# A nanobody against integration host factor subunit alpha

The starting design is a nanobody modelled against a largely helical surface of integration host factor subunit alpha, part of a bacterial DNA-bending protein. Its three binding loops, CDR1, CDR2 and CDR3, all meet the target, as does part of its framework.

Target sequence: MAKTVTRADLVEALARRANMQRTDANRLLTRMLEMMQDALVDGDTVKLSRFGNFNVRAKRQRIGRNPKTGEEVPITPRRVVTFRPSQMMRDFVEKGGRGRAKS

Starting design: EVQLVESGGGLVQPGGSLRLSCAASGFHGGALASGWFRQAPGQEREFVAAILVVASKTDYSDSAEGRFTISRDNAKNTVYLQMNSLKPEDTGVYFCARLYISSDLQLTVVWGQGTQVTVSS

In silico complex, binder last:
């Protein structure tokens, strides 16, 4: 059964691996996520080497219709965030992680 | 494997300044952030400052805000901590840290050996 990994789980893993207090690991991870958010809000790509890229893509403008009058009105284009995994990430997922041994 | 070497520590009077350096070697990608932590005798290691690879965004502890400035020189693969208006409570061993994604896609941190900063009258 698939499990959901949460921010708290990532914080715990980071704290353990880095031998740091959980509160410091949480601060670092939270700040990193906030910085990624800020960049994406600005329309910038977030490139995380070995992991993947987060991109912002504009949805095309659509024409909606005022339900009260029937008049056509433009719907503001929306922006979506997409993630493209790195080749390394794709390979590790394909192998089920068995290739994680030291290179 | 990434290795970090701190330098620039020393003895300084209150109100003085020091600039710490953290030179990285063996870096092969995956870096996400660099930072400074400090530890006084008998106390837990505490966060001081961080700089993130994404944009030039920085973060500071309450005690560092306004007095310390973290920066980086990508060409030298070096991160700096400019410490001004130093106080005796800033005394401790300062550790450089780098957050990165390892070759097995795990978030981890590499630590330097530390550099001593002593602020005394």
């Amino acid at each position: 059964m698939a499990k959901t990994v949460t921010r708290a789980d990532l914080v715990e893993a980071l704290a353990r691996r880095a031998n740091m207090q959980r509160t410091d690991a949480n601060r670092l991870l939270t700040r990193m996520l906030e910085m990624m958010q800020d960049a994406l809000v600005d329309g910038d790509t977030v490139k995380l080497s070995r992991f993947g890229n987060f991109n912002v893509r504009a949805k095309r403008q659509r024409i909606g219709r005022n339900p009260k009058t029937g008049e056509e009105v433009p719907i503001t284009p929306r922006r979506v965030v997409t993630f493209r995994p790195s080749q390394m990430m794709r390979d590790f997922v394909e192998k089920g992680g068995r290739g994680r041994a030291k290179s | 494997e990434v290795q970090l070497v701190e330098s620039g520590g020393g003895l300084v009077q209150p109100g003085g300044s020091l600039r710490l350096s953290c030179a990285a070697s063996g870096f092969h990608g995956g870096a996400l952030a660099s930072g400074w932590f400090r530890q006084a005798p008998g106390q837990e290691r505490e966060f001081v400052a961080a700089i993130l690879v994404v944009a030039s965004k920085t973060d500071y502890s309450d005690s560092a805000e306004g007095r310390f400035t973290i920066s980086r020189d990508n060409a030298k693969n070096t991160v700096y901590l400019q410490m001004n208006s130093l106080k005796p409570e800033d005394t401790g061993v300062y550790f450089c840290a780098r957050l990165y994604i390892s070759s097995d896609l795990q978030l981890t941190v590499v630590w330097g050996q530390g550099t001593q900063v002593t602020v005394s009258s």

Residues are numbered sequentially along each chain, not by an antibody scheme. In CDR3, L99 and V109 cover a hydrophobic patch formed by target L14, L28 and M32, while L105 lies against target R50, M88, M89 and F92. Backbone hydrogen bonds link binder H28 and I101 to target R50, and binder L107 to target R17. In CDR2, L52 rests on target M35.

Every structure and outcome here reflects a computational prediction of the interface, not a laboratory measurement. Each variant is made from and compared with the reference, the best design so far, and all substitutions are in the binder.

## CDR2 and the loop around target R50

Q: Binder L52 rests on target M35, and binder S103 grazes target R50 and M88. What is the predicted binding outcome of L52T with S103R?

A: No meaningful shift, so the starting design remains the reference. Threonine still meets target M35, suggesting that leucine is not essential there. The new arginine sits near the like charge of target R50 without an evident net cost.

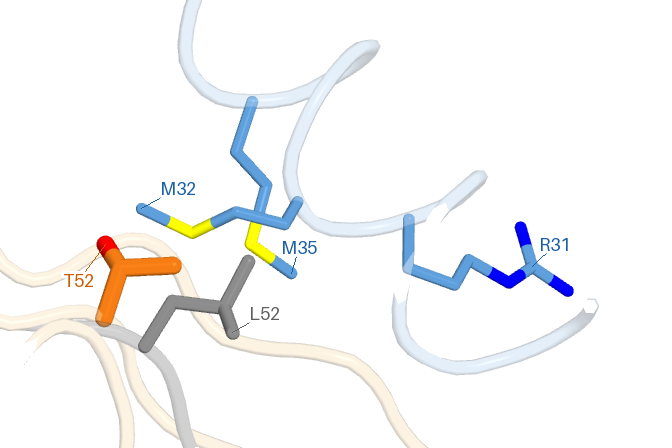
L52T beside target R31, M32 and M35, with the old side chain gray, the new one orange and target residues blue. Throughout, dashed lines are the polar contacts of just the one model drawn; the text goes by what most predictions agree on, which may be fewer bonds.

Q: Binder G29 and D59 only brush target R50 and R31, respectively. Does G29S with D59Q raise predicted binding?

A: It doesn't; binding is computed to be flat, and neither is kept. Serine hydrogen-bonds to target R50, while glutamine hydrogen-bonds to target R31 and E34 and leans on M35. These bonds may only replace ones otherwise made with water.

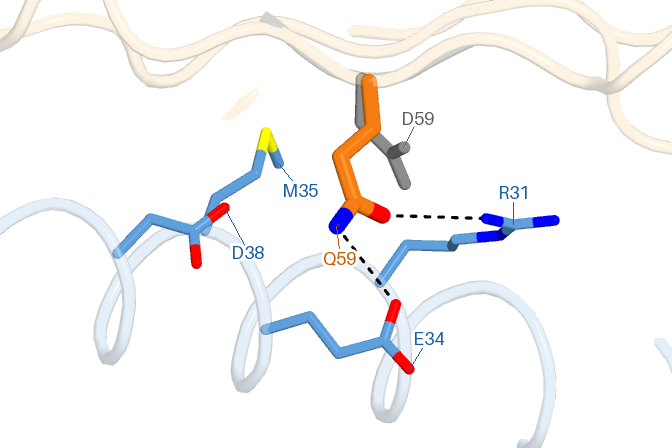
D59Q near target R31, E34, M35 and D38, with the old binder laid onto the new pose.

## CDR3 and the hydrophobic patches

Q: Binder I101 has a backbone hydrogen bond to target R50 and touches target F51; binder S103 makes little contact. True or false: the I101P, S103N variant is predicted to bind less tightly than the reference.

A: True, by a wide margin, and it is dropped. No reliable bound arrangement emerges. Proline restricts the backbone and lacks an amide hydrogen, so it may distort CDR3, though its effect cannot be separated from that of S103N.

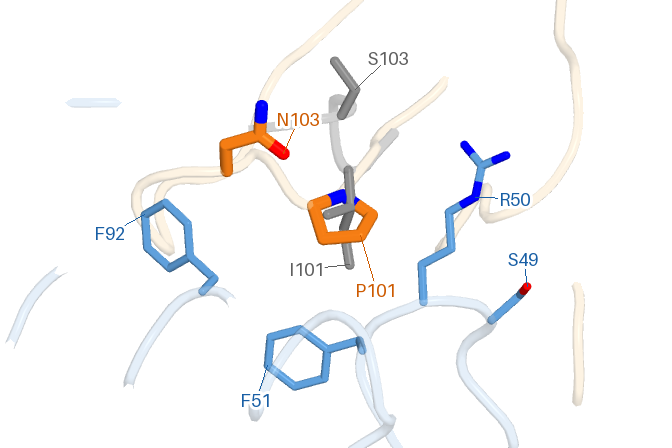
I101P and S103N with target S49, R50, F51 and F92.

Q: Binder L99 lies against target L28 and M32, and binder V109 against target L14. If L99V and V109Y were made, would you expect a stronger or weaker binder?

A: Much weaker in the prediction, so the reference stands. The variant cannot be placed with confidence. Shortening one side chain could leave a gap on this patch, and enlarging the other could crowd it.

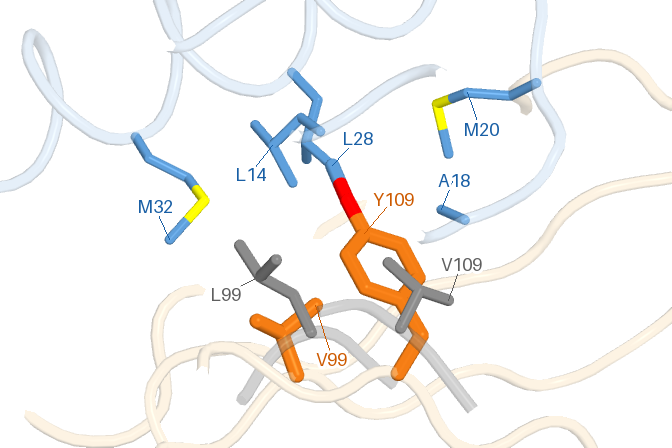
V109Y and L99V with target L14, A18, M20, L28 and M32.

Q: Binder I101 meets target R50 and F51, while binder L105 sits among target R50, M88, M89 and F92. Tell me whether I101L with L105F affects predicted binding.

A: It doesn't appear to, and the pair is set aside. Leucine preserves the backbone bond to target R50, and phenylalanine meets the same residues as its predecessor. Both sites seem to accept another hydrophobic shape.

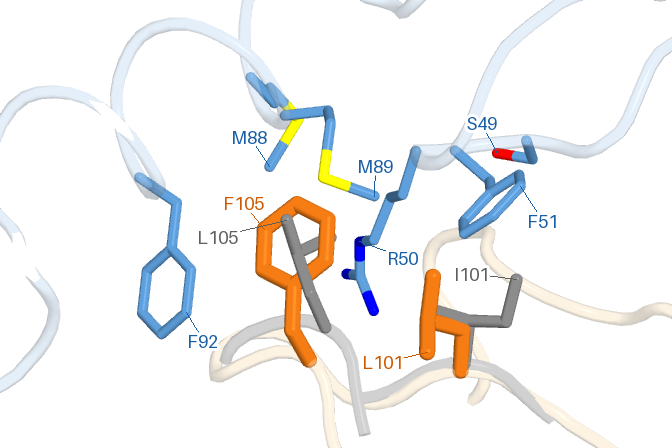
L105F and I101L with target S49, R50, F51, M88, M89 and F92.

Q: Binder V54 has no consistent contact, and binder L105 occupies the patch around target M88. What is the predicted outcome of V54I with L105V?

A: Little change, so the reference stays. Isoleucine skims target M35 and L48. Valine loses target R50 but still covers M88, M89 and F92, suggesting that a small nonpolar side chain suffices.

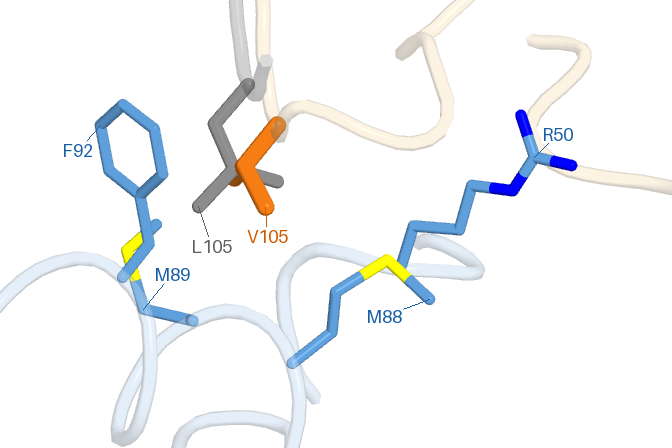
L105V with target R50, M88, M89 and F92.

## Along the helix bearing target L28 and M35

Q: Binder K57 just reaches target M35, and binder V109 rests on target L14. Say whether K57R with V109A raises predicted binding.

A: It does, greatly, and this variant becomes the reference. Arginine lies along target M35, A39 and D42 and forms salt bridges with D42 and D44. Its long reach and broad, positively charged tip plausibly suit this acidic corner. Alanine only skims target L14, A18, M20 and L28, and may let the binder settle differently: binder A33 now meets target M32. Either substitution could contribute.

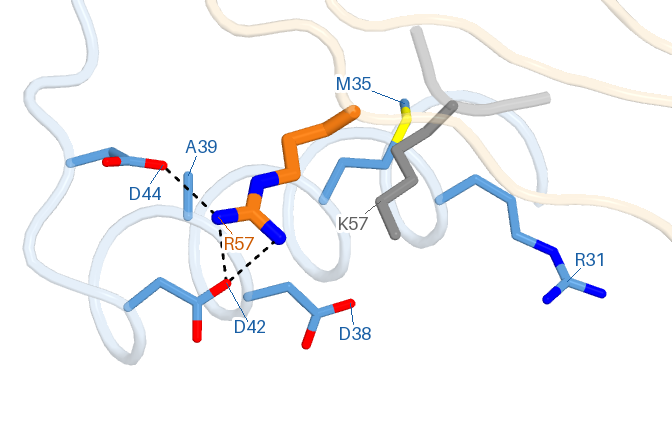
K57R with target R31, M35, D38, A39, D42 and D44.

Q: Binder G35, in CDR1, has no steady partner, and binder T108 grazes target L14, R17 and A18. True or false: the G35Y, T108Q variant is predicted to bind less tightly than the reference.

A: False; it is predicted to bind more tightly, and both substitutions carry forward. Tyrosine presses against target L28 and hydrogen-bonds to its backbone, while glutamine settles against target R17. The ring probably fills space that glycine leaves empty, with the hydroxyl fixing it in place, although the gain belongs to the pair.

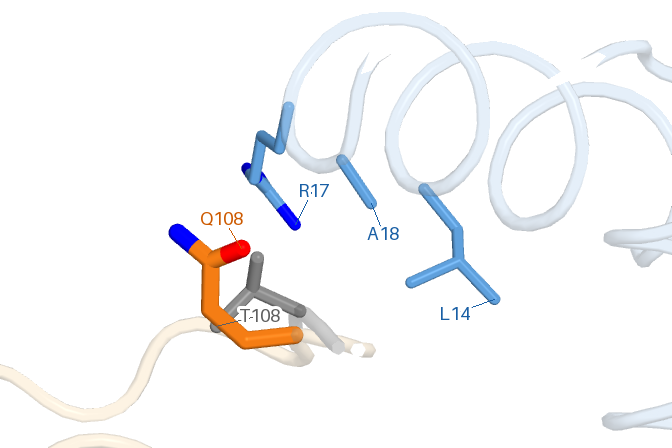
T108Q with target L14, R17 and A18.

## The flanks at target R50, M88 and R17

Q: Binder S102 lightly touches target R50, and binder L105 covers target R50, M88, M89 and F92. With S102F and L105T, would you expect a stronger or weaker binder?

A: Far weaker, as modelled, and the pair is discarded. Threonine retains only target M88 and F92, phenylalanine hardly engages, and binder I101 loses its backbone bond to target R50. Since the similarly sized valine is tolerated at 105, threonine's polarity may be the problem, or the bulky phenylalanine may disturb the loop.

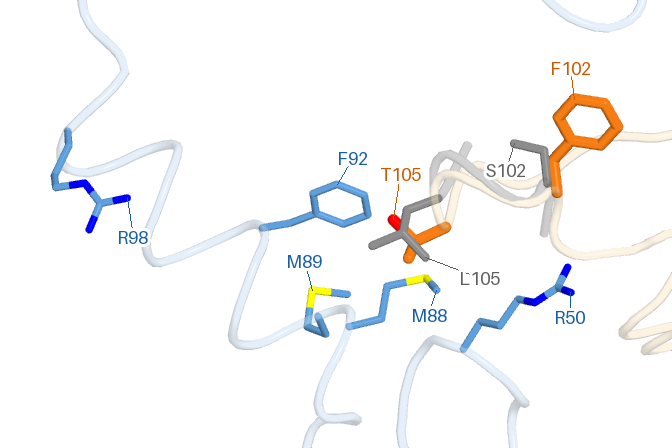
L105T and S102F with target R50, M88, M89, F92 and R98.

Q: Binder L52 contacts target M35 and M36; binder L107 touches target L14 and has a backbone hydrogen bond to target R17. Tell me whether L52I with L107K affects predicted binding.

A: It seems to: computed binding weakens sharply, and the reference holds. There is no trustworthy pose to inspect. Placing a charged lysine against hydrophobic target L14 is a plausible cause, especially as position 52 tolerates threonine, but neither substitution is tested alone.

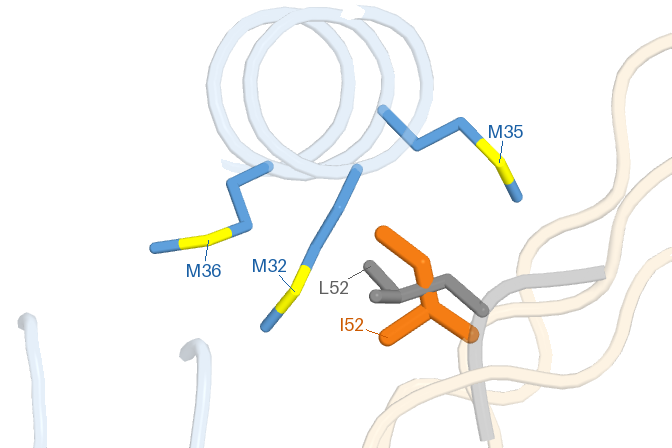
L52I with target M32, M35 and M36.

Q: Binder G29 has a backbone hydrogen bond to target R50, and binder A55 brushes target A39. What is the predicted outcome of G29E with A55Y?

A: No real shift, and neither is retained. Glutamate forms a salt bridge with target R50 and tyrosine reaches target T45, but binder H28 loses its backbone bond to target R50. The gains and the loss may cancel.

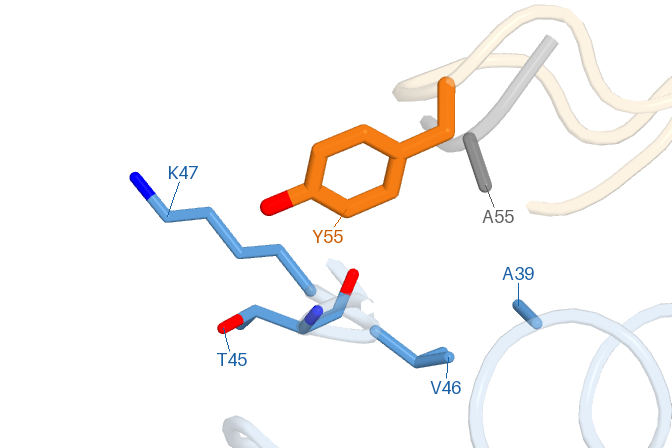
A55Y with target A39, T45, V46 and K47.

Q: Binder S102 skims target R50, and binder Q106 leans on target R17. Say whether S102G with Q106R raises predicted binding.

A: It doesn't; the prediction is level and the reference is unchanged. Glycine stays marginal, while arginine lies against target R17 despite their shared charge. Flexible side chains may be able to touch while keeping their charged tips in water.

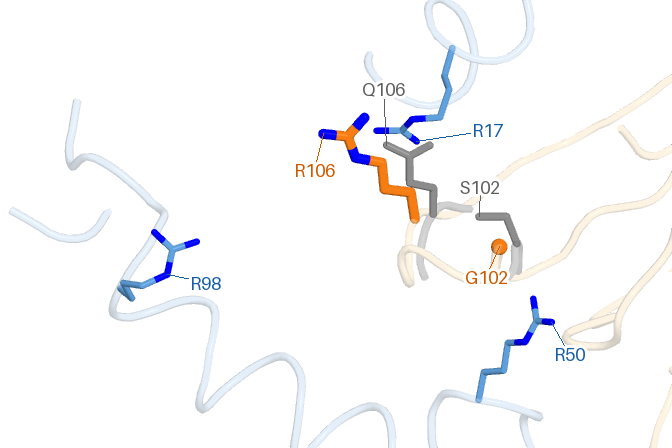
Q106R and S102G with target R17, R50 and R98.

## CDR1 at target L28, and the CDR2 turn

Q: Binder G30 scarcely meets target R50, while binder Y35 rests on target L28 and bonds to its backbone. True or false: the G30W, Y35S variant is predicted to bind less tightly than the reference.

A: True, far less tightly, so it is dropped. No dependable pose results. Serine is probably too short to replace tyrosine's contacts, and tryptophan may not fit where the loop has glycine.

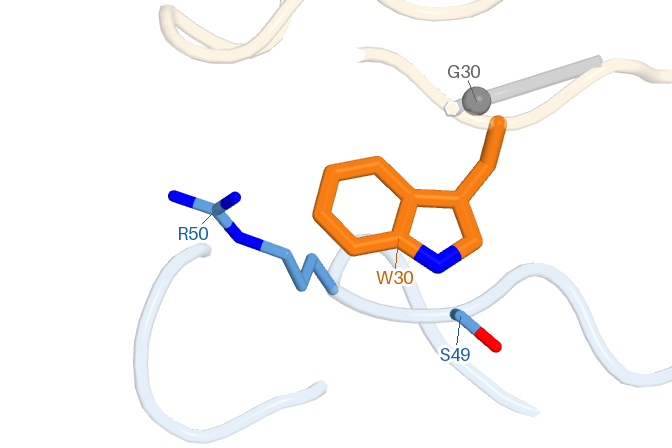
G30W with target S49 and R50.

Q: Binder Y35 engages target L28, and binder L99 now contacts target L14 and M32. If Y35G and L99I were made, would you expect a stronger or weaker binder?

A: Much weaker by prediction, and neither is kept. Glycine hardly reaches target L28, isoleucine shifts onto target L28, L29 and M32, and binder H28 and I101 lose their backbone bonds to target R50. Losing the ring, or branching closer to the backbone at 99, may change how the whole binder sits.

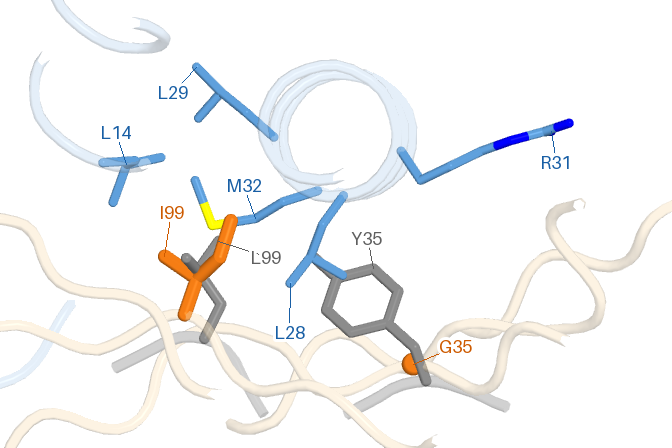
L99I and Y35G with target L14, L28, L29, R31 and M32.

Q: Binder Y35 holds target L28, and binder A109 grazes target L14, A18, M20 and L28. Tell me whether Y35W with A109V affects predicted binding.

A: It seems to: modelled binding falls steeply, and the reference stays. Tryptophan touches target L28 without the hydrogen bond, and valine meets target A18. Binder A33, F37 and F47 lose contact with target M32, R27 and R31, respectively, suggesting that the added bulk at either site props the surfaces apart.

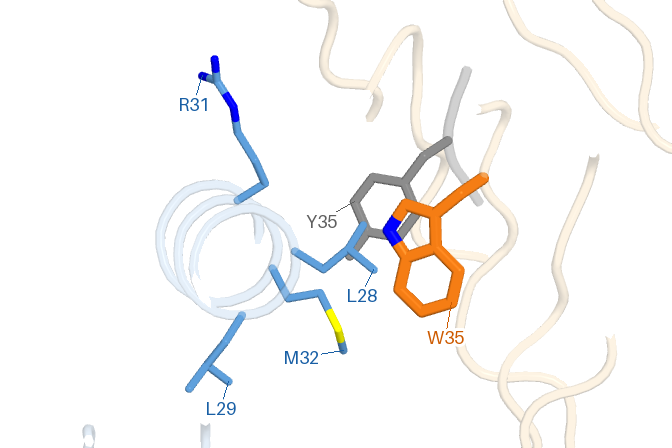
Y35W with target L28, L29, R31 and M32.

Q: Binder V53 has no lasting contact, and binder A55 just brushes target A39. What is the predicted outcome of V53A with A55G?

A: An improvement, and this variant becomes the reference. Neither new residue steadily touches the target, and binder L52 and W111 lose contact with target M36 and M20, respectively. The contacts do not explain the gain; smaller residues might ease the CDR2 turn.

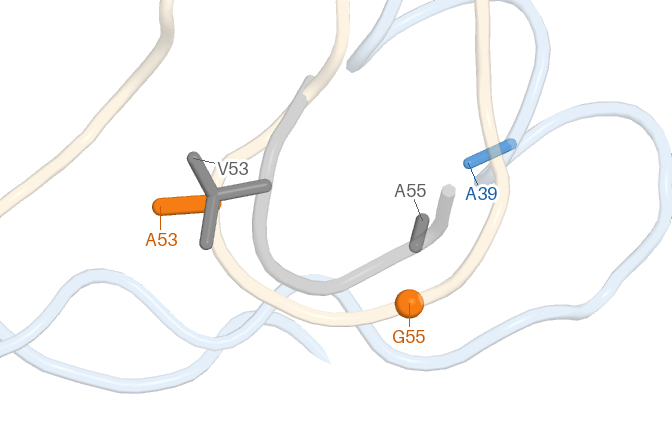
A55G and V53A with target A39.

Q: Binder Y35 still rests on and bonds to target L28, and binder S102 grazes target R50. Does Y35R with S102T raise predicted binding?

A: It doesn't; predicted binding drops greatly, and the pair is rejected. The binder has no convincing placement. Arginine would bring positive charge to a hydrophobic site near target R27 and R31, a likelier cause than the mild change at 102, though not an isolated one.

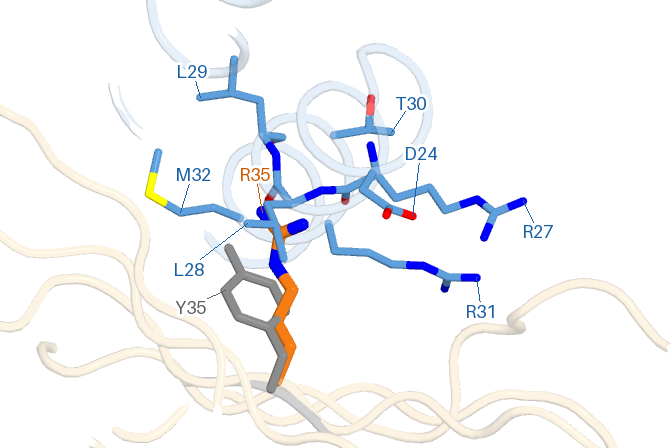
Y35R with target D24, R27, L28, L29, T30, R31 and M32, with the variant laid onto the earlier design's pose.

## The interface as a whole

The best design carries G35Y, V53A, A55G, K57R, T108Q and V109A. It is predicted to bind far better than the start, with a confidently modelled interface.

Final design: EVQLVESGGGLVQPGGSLRLSCAASGFHGGALASYWFRQAPGQEREFVAAILAVGSRTDYSDSAEGRFTISRDNAKNTVYLQMNSLKPEDTGVYFCARLYISSDLQLQAVWGQGTQVTVSS

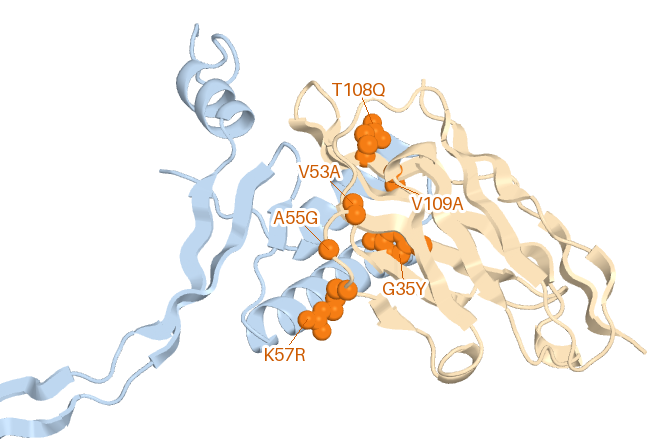
The final complex, with the target pale blue, the binder pale orange and side chains that differ from the start as orange spheres.

The predictions favor a hydrophobic center with polar anchors around it. Binder L32, A33, L52, L99 and L107 cover target L14, M32, M35 and L48, while tyrosine at binder 35 offers target L28 both a ring and a hydrogen bond. Arginine at binder 57 complements target D42 and D44, and backbone bonds hold the loops to target R50 and R17. Binder 105 accepts nonpolar side chains of several sizes, and small residues at binder 53, 55 and 109 accompany gains.

Because substitutions come in pairs, lessons about single positions remain inferences. The predictions disfavor every variant that replaces binder Y35, as well as those carrying valine or isoleucine at 99, proline at 101, threonine at 105, lysine at 107 or added bulk at 109. They show no clear reward for extra polar contacts around target R50 and R31, and favor preserving the central fit and its backbone anchors.